Client: The target is a nuclear transport factor 2 family protein from Nocardiaceae.

Target sequence: MTTPRELADRYVERVNAGDLEGIVALFAVDAELLNPFGHFVGSDQVRGFYEKTILTVVPRVTAAGWVEQDNRIAFELEARVDGYQAVQYAMDHLTMSADREHIGRMALYYRQLSQ

Starting antibody Fv, each chain numbered sequentially: VH: QVQLQQSGAELMKPGASVKISCKSTGYTSTDPFMEWIKQRPGHGLEWIGEINLKYGFLNYNEKFKGKATFTADTSSNTAYMQLSSLTFEDSAVYYCARSSTSRYSRAMDYWGQGTSVTVSS VL: DIVMTQSPSSLSASLGGRVTITCKASQDVPPVVGWYQHRPGKGPRLLIHYASKLQPGIPSRFSGGGSGRDYSFNISNLEPEDIATYYCLQPLMFSTFGGGTKLEIK

Consultant: Every structure and binding effect discussed here is a computed prediction, not a measurement.

Client: Does heavy Ser102 to Arg disrupt association with the target?

Consultant: No, predicted association is essentially unaffected. This CDR-H3 position only grazes target Leu55 with either side chain, so the added length and charge seem to find no partner. The starting design remains the current lead.

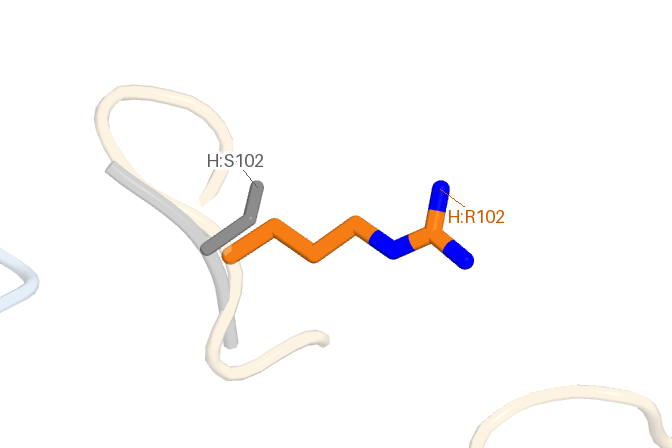
Heavy Ser102 to Arg, with no target residue near enough to draw; close-ups show old side chains in gray, new ones in orange and target residues in blue. In every panel, a dashed line is a polar contact in that particular model; only those that persist from model to model count as bonds in the text.

Client: Predict the consequence of light Pro31 to Leu for target engagement.

Consultant: Probably much stronger engagement. In CDR-L1, proline rests against target Gly83, while leucine also reaches Asp82, plausibly covering that loop better. Heavy Tyr104 gains a backbone hydrogen bond with target Thr56, and light Asp28 bonds to the backbone of target Gln85, though heavy Tyr55 leaves target Asp44. This becomes the current lead.

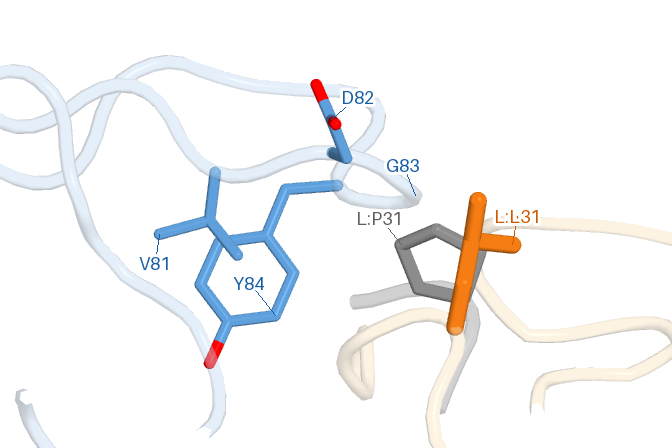
Light Pro31 to Leu, beside target Asp82, Gly83 and Tyr84.

Client: How does heavy Glu50 to Gln with light Pro91 to Ile compare with the current lead?

Consultant: It probably underperforms by a wide margin. Glu50, in CDR-H2, forms a salt bridge with target Lys52, whereas neutral glutamine offers a hydrogen bond. In CDR-L3, isoleucine loses proline's faint touch on that lysine. Lost charge pairing is a likely cost, but either replacement could contribute.

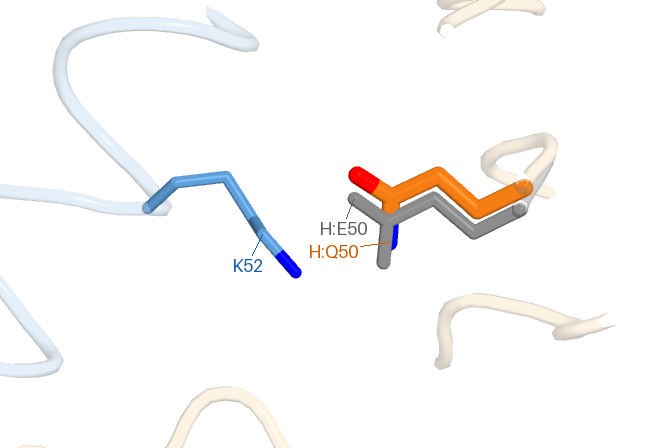
Heavy Glu50 to Gln, beside target Lys52.

Client: What is your verdict on heavy Phe33 to Ile with heavy Ser102 to Gly: help, hindrance or neither?

Consultant: A large predicted hindrance. The CDR-H1 phenylalanine lies against target Glu51 and Lys52, and the shorter isoleucine holds neither. Gly102 still brushes target Leu55, but heavy Tyr104 loses its backbone bond to target Thr56. Both the missing ring and a looser CDR-H3 may matter.

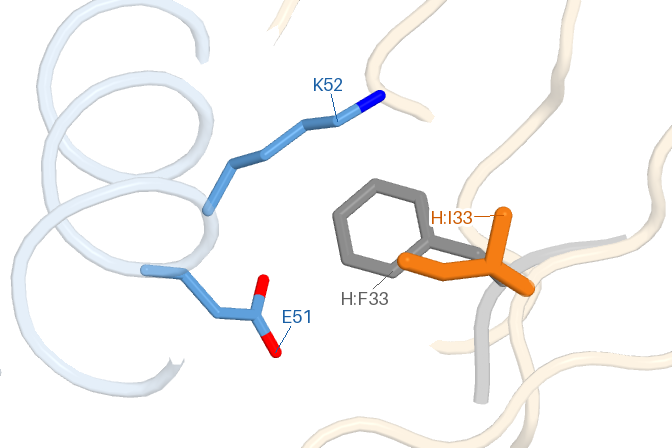
Heavy Phe33 to Ile, beside target Glu51 and Lys52.

Client: Is heavy Phe57 to Gly with heavy Arg103 to His an improvement or a regression in binding?

Consultant: A large predicted regression, with no reliable placement on the target. In the current lead, CDR-H2's Phe57 covers target Phe40, Gln45 and Gly48, while CDR-H3's Arg103 meets target Val58 and bonds to the backbone of Ala17. Glycine removes the ring and histidine shortens the reach, but their effects cannot be separated.

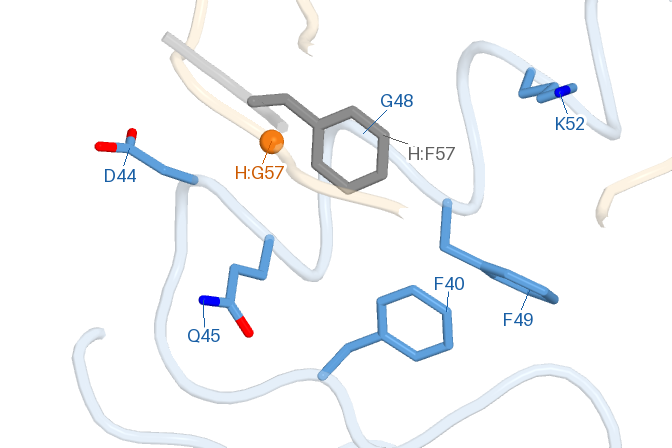
Heavy Phe57 to Gly, near target Phe40, Gln45 and Gly48.

Client: Does heavy Ser102 to Ile with heavy Arg106 to Gly disrupt association?

Consultant: Yes, association is predicted to weaken. Arg106, in CDR-H3, leans on target Lys52 despite their like charges; glycine only skims target Thr56, and Ile102 makes no lasting contact. The binder shifts, gaining a salt bridge from heavy Glu35 to target Lys52 but losing contacts with target Phe40 and Val58. Any relief from repulsion apparently fails to compensate.

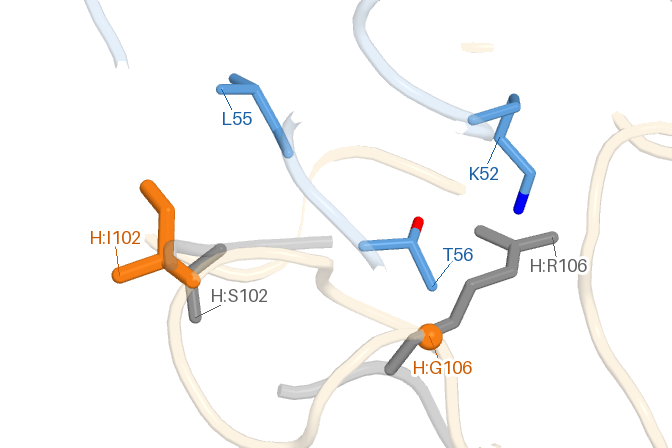
Heavy Arg106 to Gly and Ser102 to Ile, near target Lys52, Leu55 and Thr56.

Client: What do you expect from heavy Phe33 to Tyr with light Met93 to Phe?

Consultant: Probably stronger engagement. Tyrosine keeps the ring against target Glu51 and Lys52 and adds a hydrogen bond to Glu51. In CDR-L3, phenylalanine occupies methionine's place among target Phe37, Phe40, Phe49, Lys52 and Thr53, an aromatic setting that should suit it. Heavy Tyr104 loses its bond to target Thr56. The replacements share the credit, and both enter the current lead.

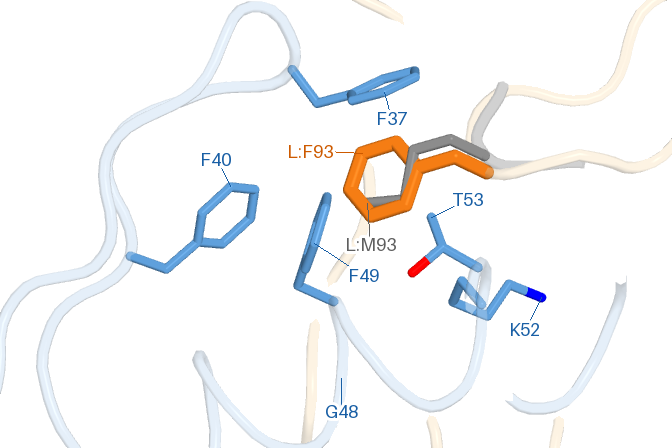
Light Met93 to Phe, among target Phe37, Phe40, Phe49, Lys52 and Thr53.

Client: Evaluate heavy Asn59 to Phe with light Leu31 to Tyr against the current lead.

Consultant: It probably underperforms badly, and no dependable bound arrangement emerges. Asn59, in CDR-H2, sits at the fringe of target Lys52, and Leu31 lies on target Asp82 and Gly83. Either larger ring might crowd its surroundings, though there are no trustworthy new contacts to show it.

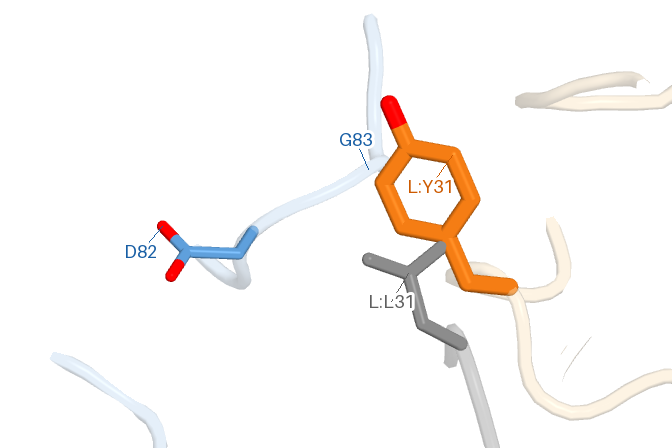
Light Leu31 to Tyr, near target Asp82 and Gly83.

Client: Is heavy Tyr55 to Ser a help, a hindrance or neither?

Consultant: A predicted hindrance. This CDR-H2 tyrosine rests against target Arg47, while serine keeps no steady contact. As the only replacement here, it shows that the position matters, probably because a broad ring can reach and cover the arginine.

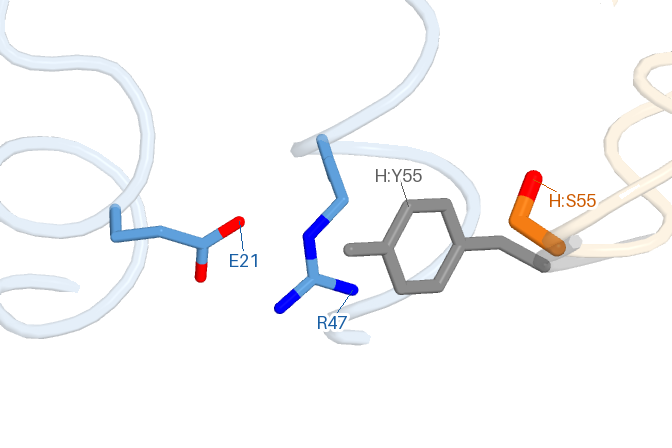
Heavy Tyr55 to Ser, near target Glu21 and Arg47.

Client: Would heavy Glu50 to Gln with heavy Arg103 to Tyr be an improvement or a regression?

Consultant: A large predicted regression, leaving the binder's position uncertain. The pair removes the charge facing target Lys52 and puts a stiff ring where flexible arginine lies along target Leu55 and Val58. Both trials with Gln50 fare poorly, which supports keeping the salt bridge, although neither isolates it.

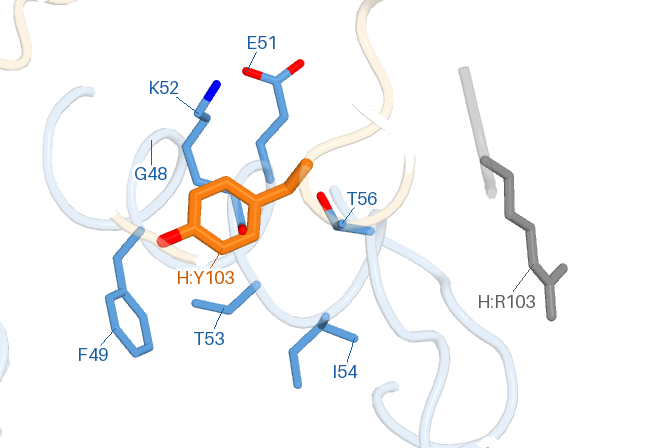
Heavy Arg103 to Tyr, laid onto the earlier design's pose, with target residues including Glu51, Lys52 and Thr56.

Client: Does heavy Tyr104 to Asp with light Phe94 to Pro disrupt association?

Consultant: Yes, severely in the prediction, with no convincing docked arrangement. CDR-H3's Tyr104 covers target Val58 and has a backbone bond with Leu55; CDR-L3's Phe94 meets target Phe37. Aspartate is a poor partner for a nonpolar surface, and proline may reshape its loop, so either could be responsible.

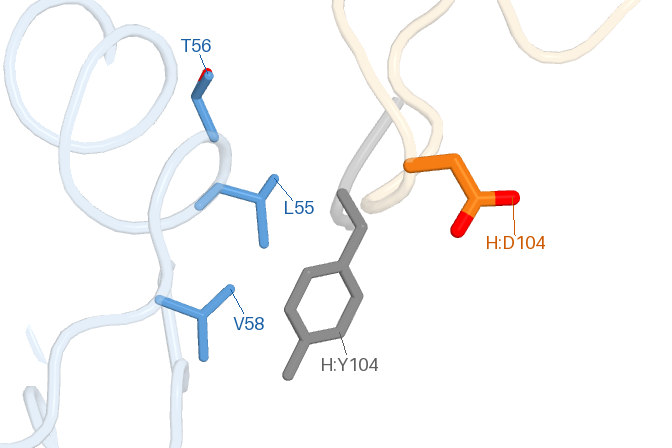
Heavy Tyr104 to Asp, laid onto the earlier design's pose, near target Leu55, Thr56 and Val58.

Client: Predict the consequence of heavy Tyr55 to Pro with heavy Arg103 to Pro.

Consultant: Probably weaker engagement. Position 55 trades target Arg47 for Asp44, and position 103 retains only a glancing touch on target Leu55 and Val58. Light Leu31 gains a backbone bond with target Asp82, but that apparently cannot offset the prolines' shorter reach or their backbone constraints.

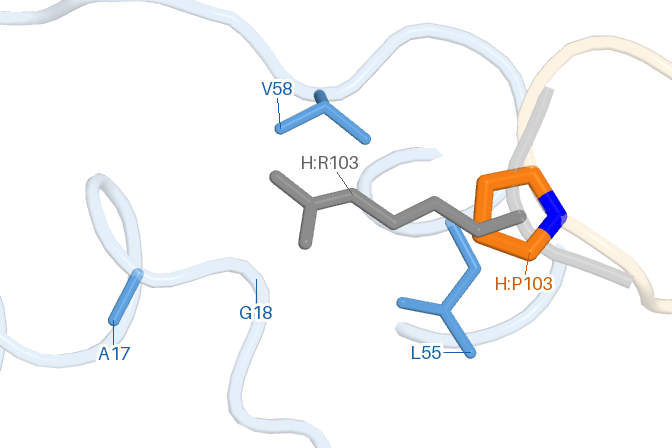
Heavy Arg103 to Pro, near target Ala17, Leu55 and Val58.

Client: How does heavy Tyr104 to Trp with light Leu92 to Gln measure up?

Consultant: It probably matches the current lead, which stays unchanged. Tryptophan gives up tyrosine's contacts with target Leu55 and Val58 and merely brushes Thr56. In CDR-L3, glutamine exchanges leucine's packing on target Thr56 for a hydrogen bond to Tyr84, and light Leu31 gains a backbone bond with target Asp82. Gains and losses may cancel.

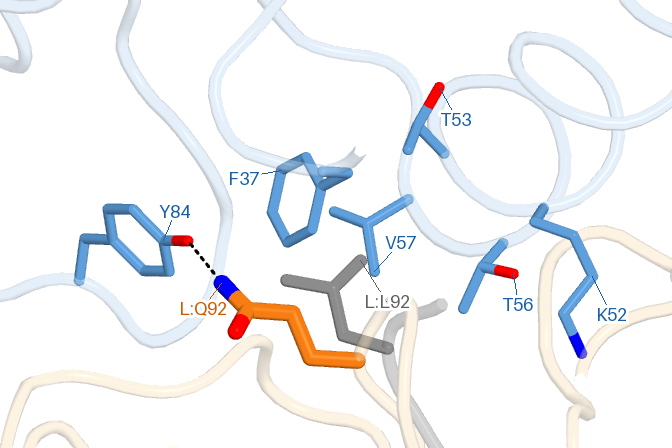
Light Leu92 to Gln, with target residues including Thr56 and Tyr84.

Client: Your verdict on heavy Asp31 to Ser with heavy Gly56 to Asp?

Consultant: A predicted help. Position 31, in CDR-H1, has no lasting target contact either way. In CDR-H2, Asp56 settles against target Asp44, which glycine does not, and makes a hydrogen bond involving backbone. Neighbouring heavy Tyr55 gains target Gly48. Since two aspartates should repel, local fit is a likelier explanation than charge pairing, and Ser31 may contribute indirectly. Both join the current lead.

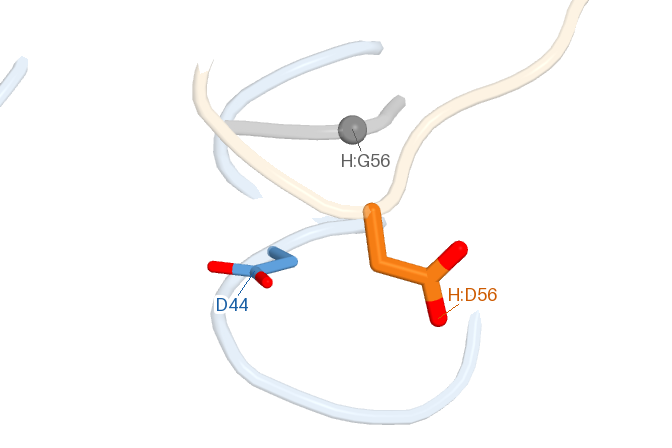
Heavy Gly56 to Asp, beside target Asp44.

Client: Is light Asp28 to Ile with light Phe94 to Val an improvement or a regression?

Consultant: A large predicted regression. CDR-L1's Asp28 hydrogen bonds to the backbone of target Gln85 and Ala86. Isoleucine touches target Tyr84 and Gln115, but its side chain cannot make such bonds. Valine loses phenylalanine's contact with target Phe37, and light Phe93 slips off target Thr53. Polar and aromatic losses probably both count.

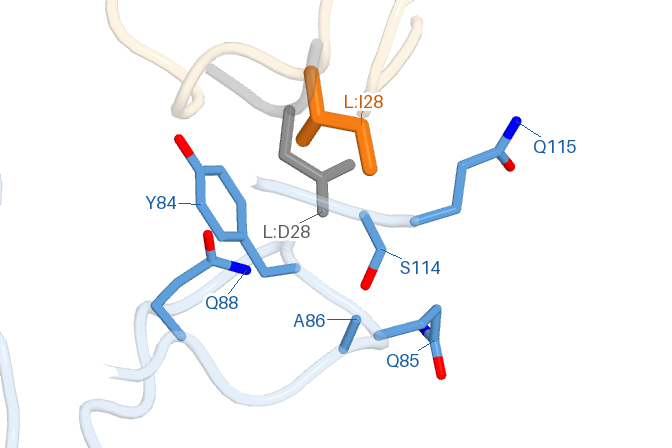
Light Asp28 to Ile, near target Tyr84, Gln85, Ala86 and Gln115.

Client: Does heavy Tyr55 to Ile with heavy Phe57 to Leu disrupt association?

Consultant: Yes, the predicted disruption is large. Tyr55 now spans target Asp44, Arg47 and Gly48 and hydrogen bonds to Glu51; isoleucine keeps only Asp44. Leu57 retains target Phe40 and Gly48 but loses Gln45, and heavy Tyr33 also lets go of target Glu51. Hydrophobicity alone seems a poor substitute for rings along this helix.

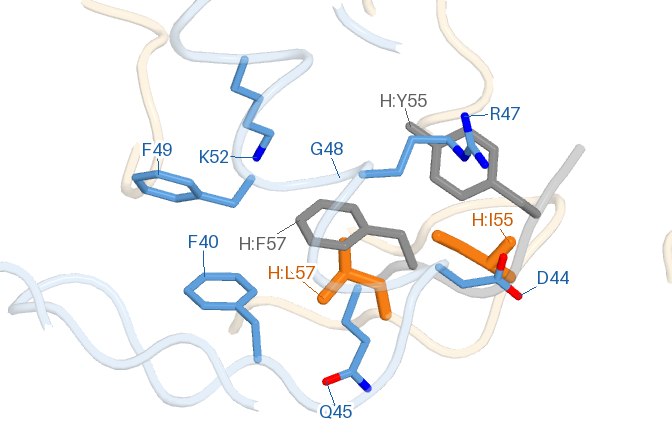
Heavy Phe57 to Leu and Tyr55 to Ile, near target Phe40, Asp44, Gln45, Arg47 and Gly48.

Client: What would heavy Tyr33 to Leu with light Leu31 to Phe do to engagement?

Consultant: Probably weaken it. Leu33 loses target Glu51 and scarcely reaches Lys52. Phe31 trades target Asp82 for Val81 and Tyr84 while keeping Gly83. Light Asp28 bonds to target Tyr84 but loses the Gln85 backbone, and heavy Phe57 leaves target Phe40 and Gln45. The result echoes Ile33, though again a second replacement clouds the cause.

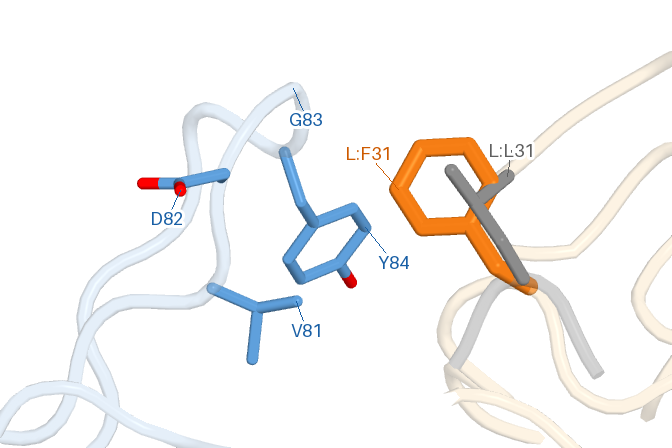
Light Leu31 to Phe, near target Val81, Asp82, Gly83 and Tyr84.

Client: Which design is best overall?

Consultant: The one carrying heavy Asp31 to Ser, Phe33 to Tyr and Gly56 to Asp, plus light Pro31 to Leu and Met93 to Phe. It is predicted to bind far better than the start, with a confidently modelled interface.

Its sequence: VH: QVQLQQSGAELMKPGASVKISCKSTGYTSTSPYMEWIKQRPGHGLEWIGEINLKYDFLNYNEKFKGKATFTADTSSNTAYMQLSSLTFEDSAVYYCARSSTSRYSRAMDYWGQGTSVTVSS VL: DIVMTQSPSSLSASLGGRVTITCKASQDVPLVVGWYQHRPGKGPRLLIHYASKLQPGIPSRFSGGGSGRDYSFNISNLEPEDIATYYCLQPLFFSTFGGGTKLEIK

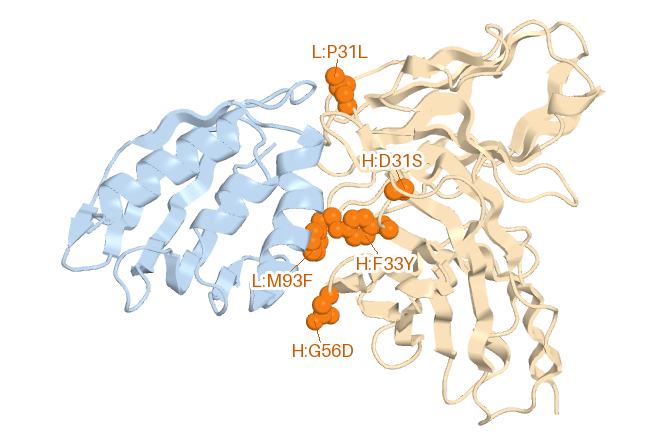
The final complex, with the target pale blue, the binder pale orange and side chains that differ from the start as orange spheres.

Client: What does this target want from a binder?

Consultant: The predictions favor aromatic rings along the target helix from Asp44 to Lys52: tyrosines at heavy 33 and 55, able to hydrogen bond with target Glu51, and phenylalanine at heavy 57. They favor an acid at heavy 50 for target Lys52, and phenylalanines at light 93 and 94 for the aromatic patch around target Phe37.

At the target loop from Asp82 to Ala86, they favor leucine at light 31, the clearest single gain, and aspartate at light 28 for backbone hydrogen bonds. Heavy Asp56 appears to fit against target Asp44. Heavy Arg103 and Arg106 seem worth keeping, as does a ring at heavy 104, while heavy 102 offers little contact.

They argue against shrinking the interface rings, neutralizing heavy Glu50, making light 28 hydrophobic or putting a bulky aromatic at light 31. Most of those cautions come from paired replacements, so they are firmer for the combinations than for any one position.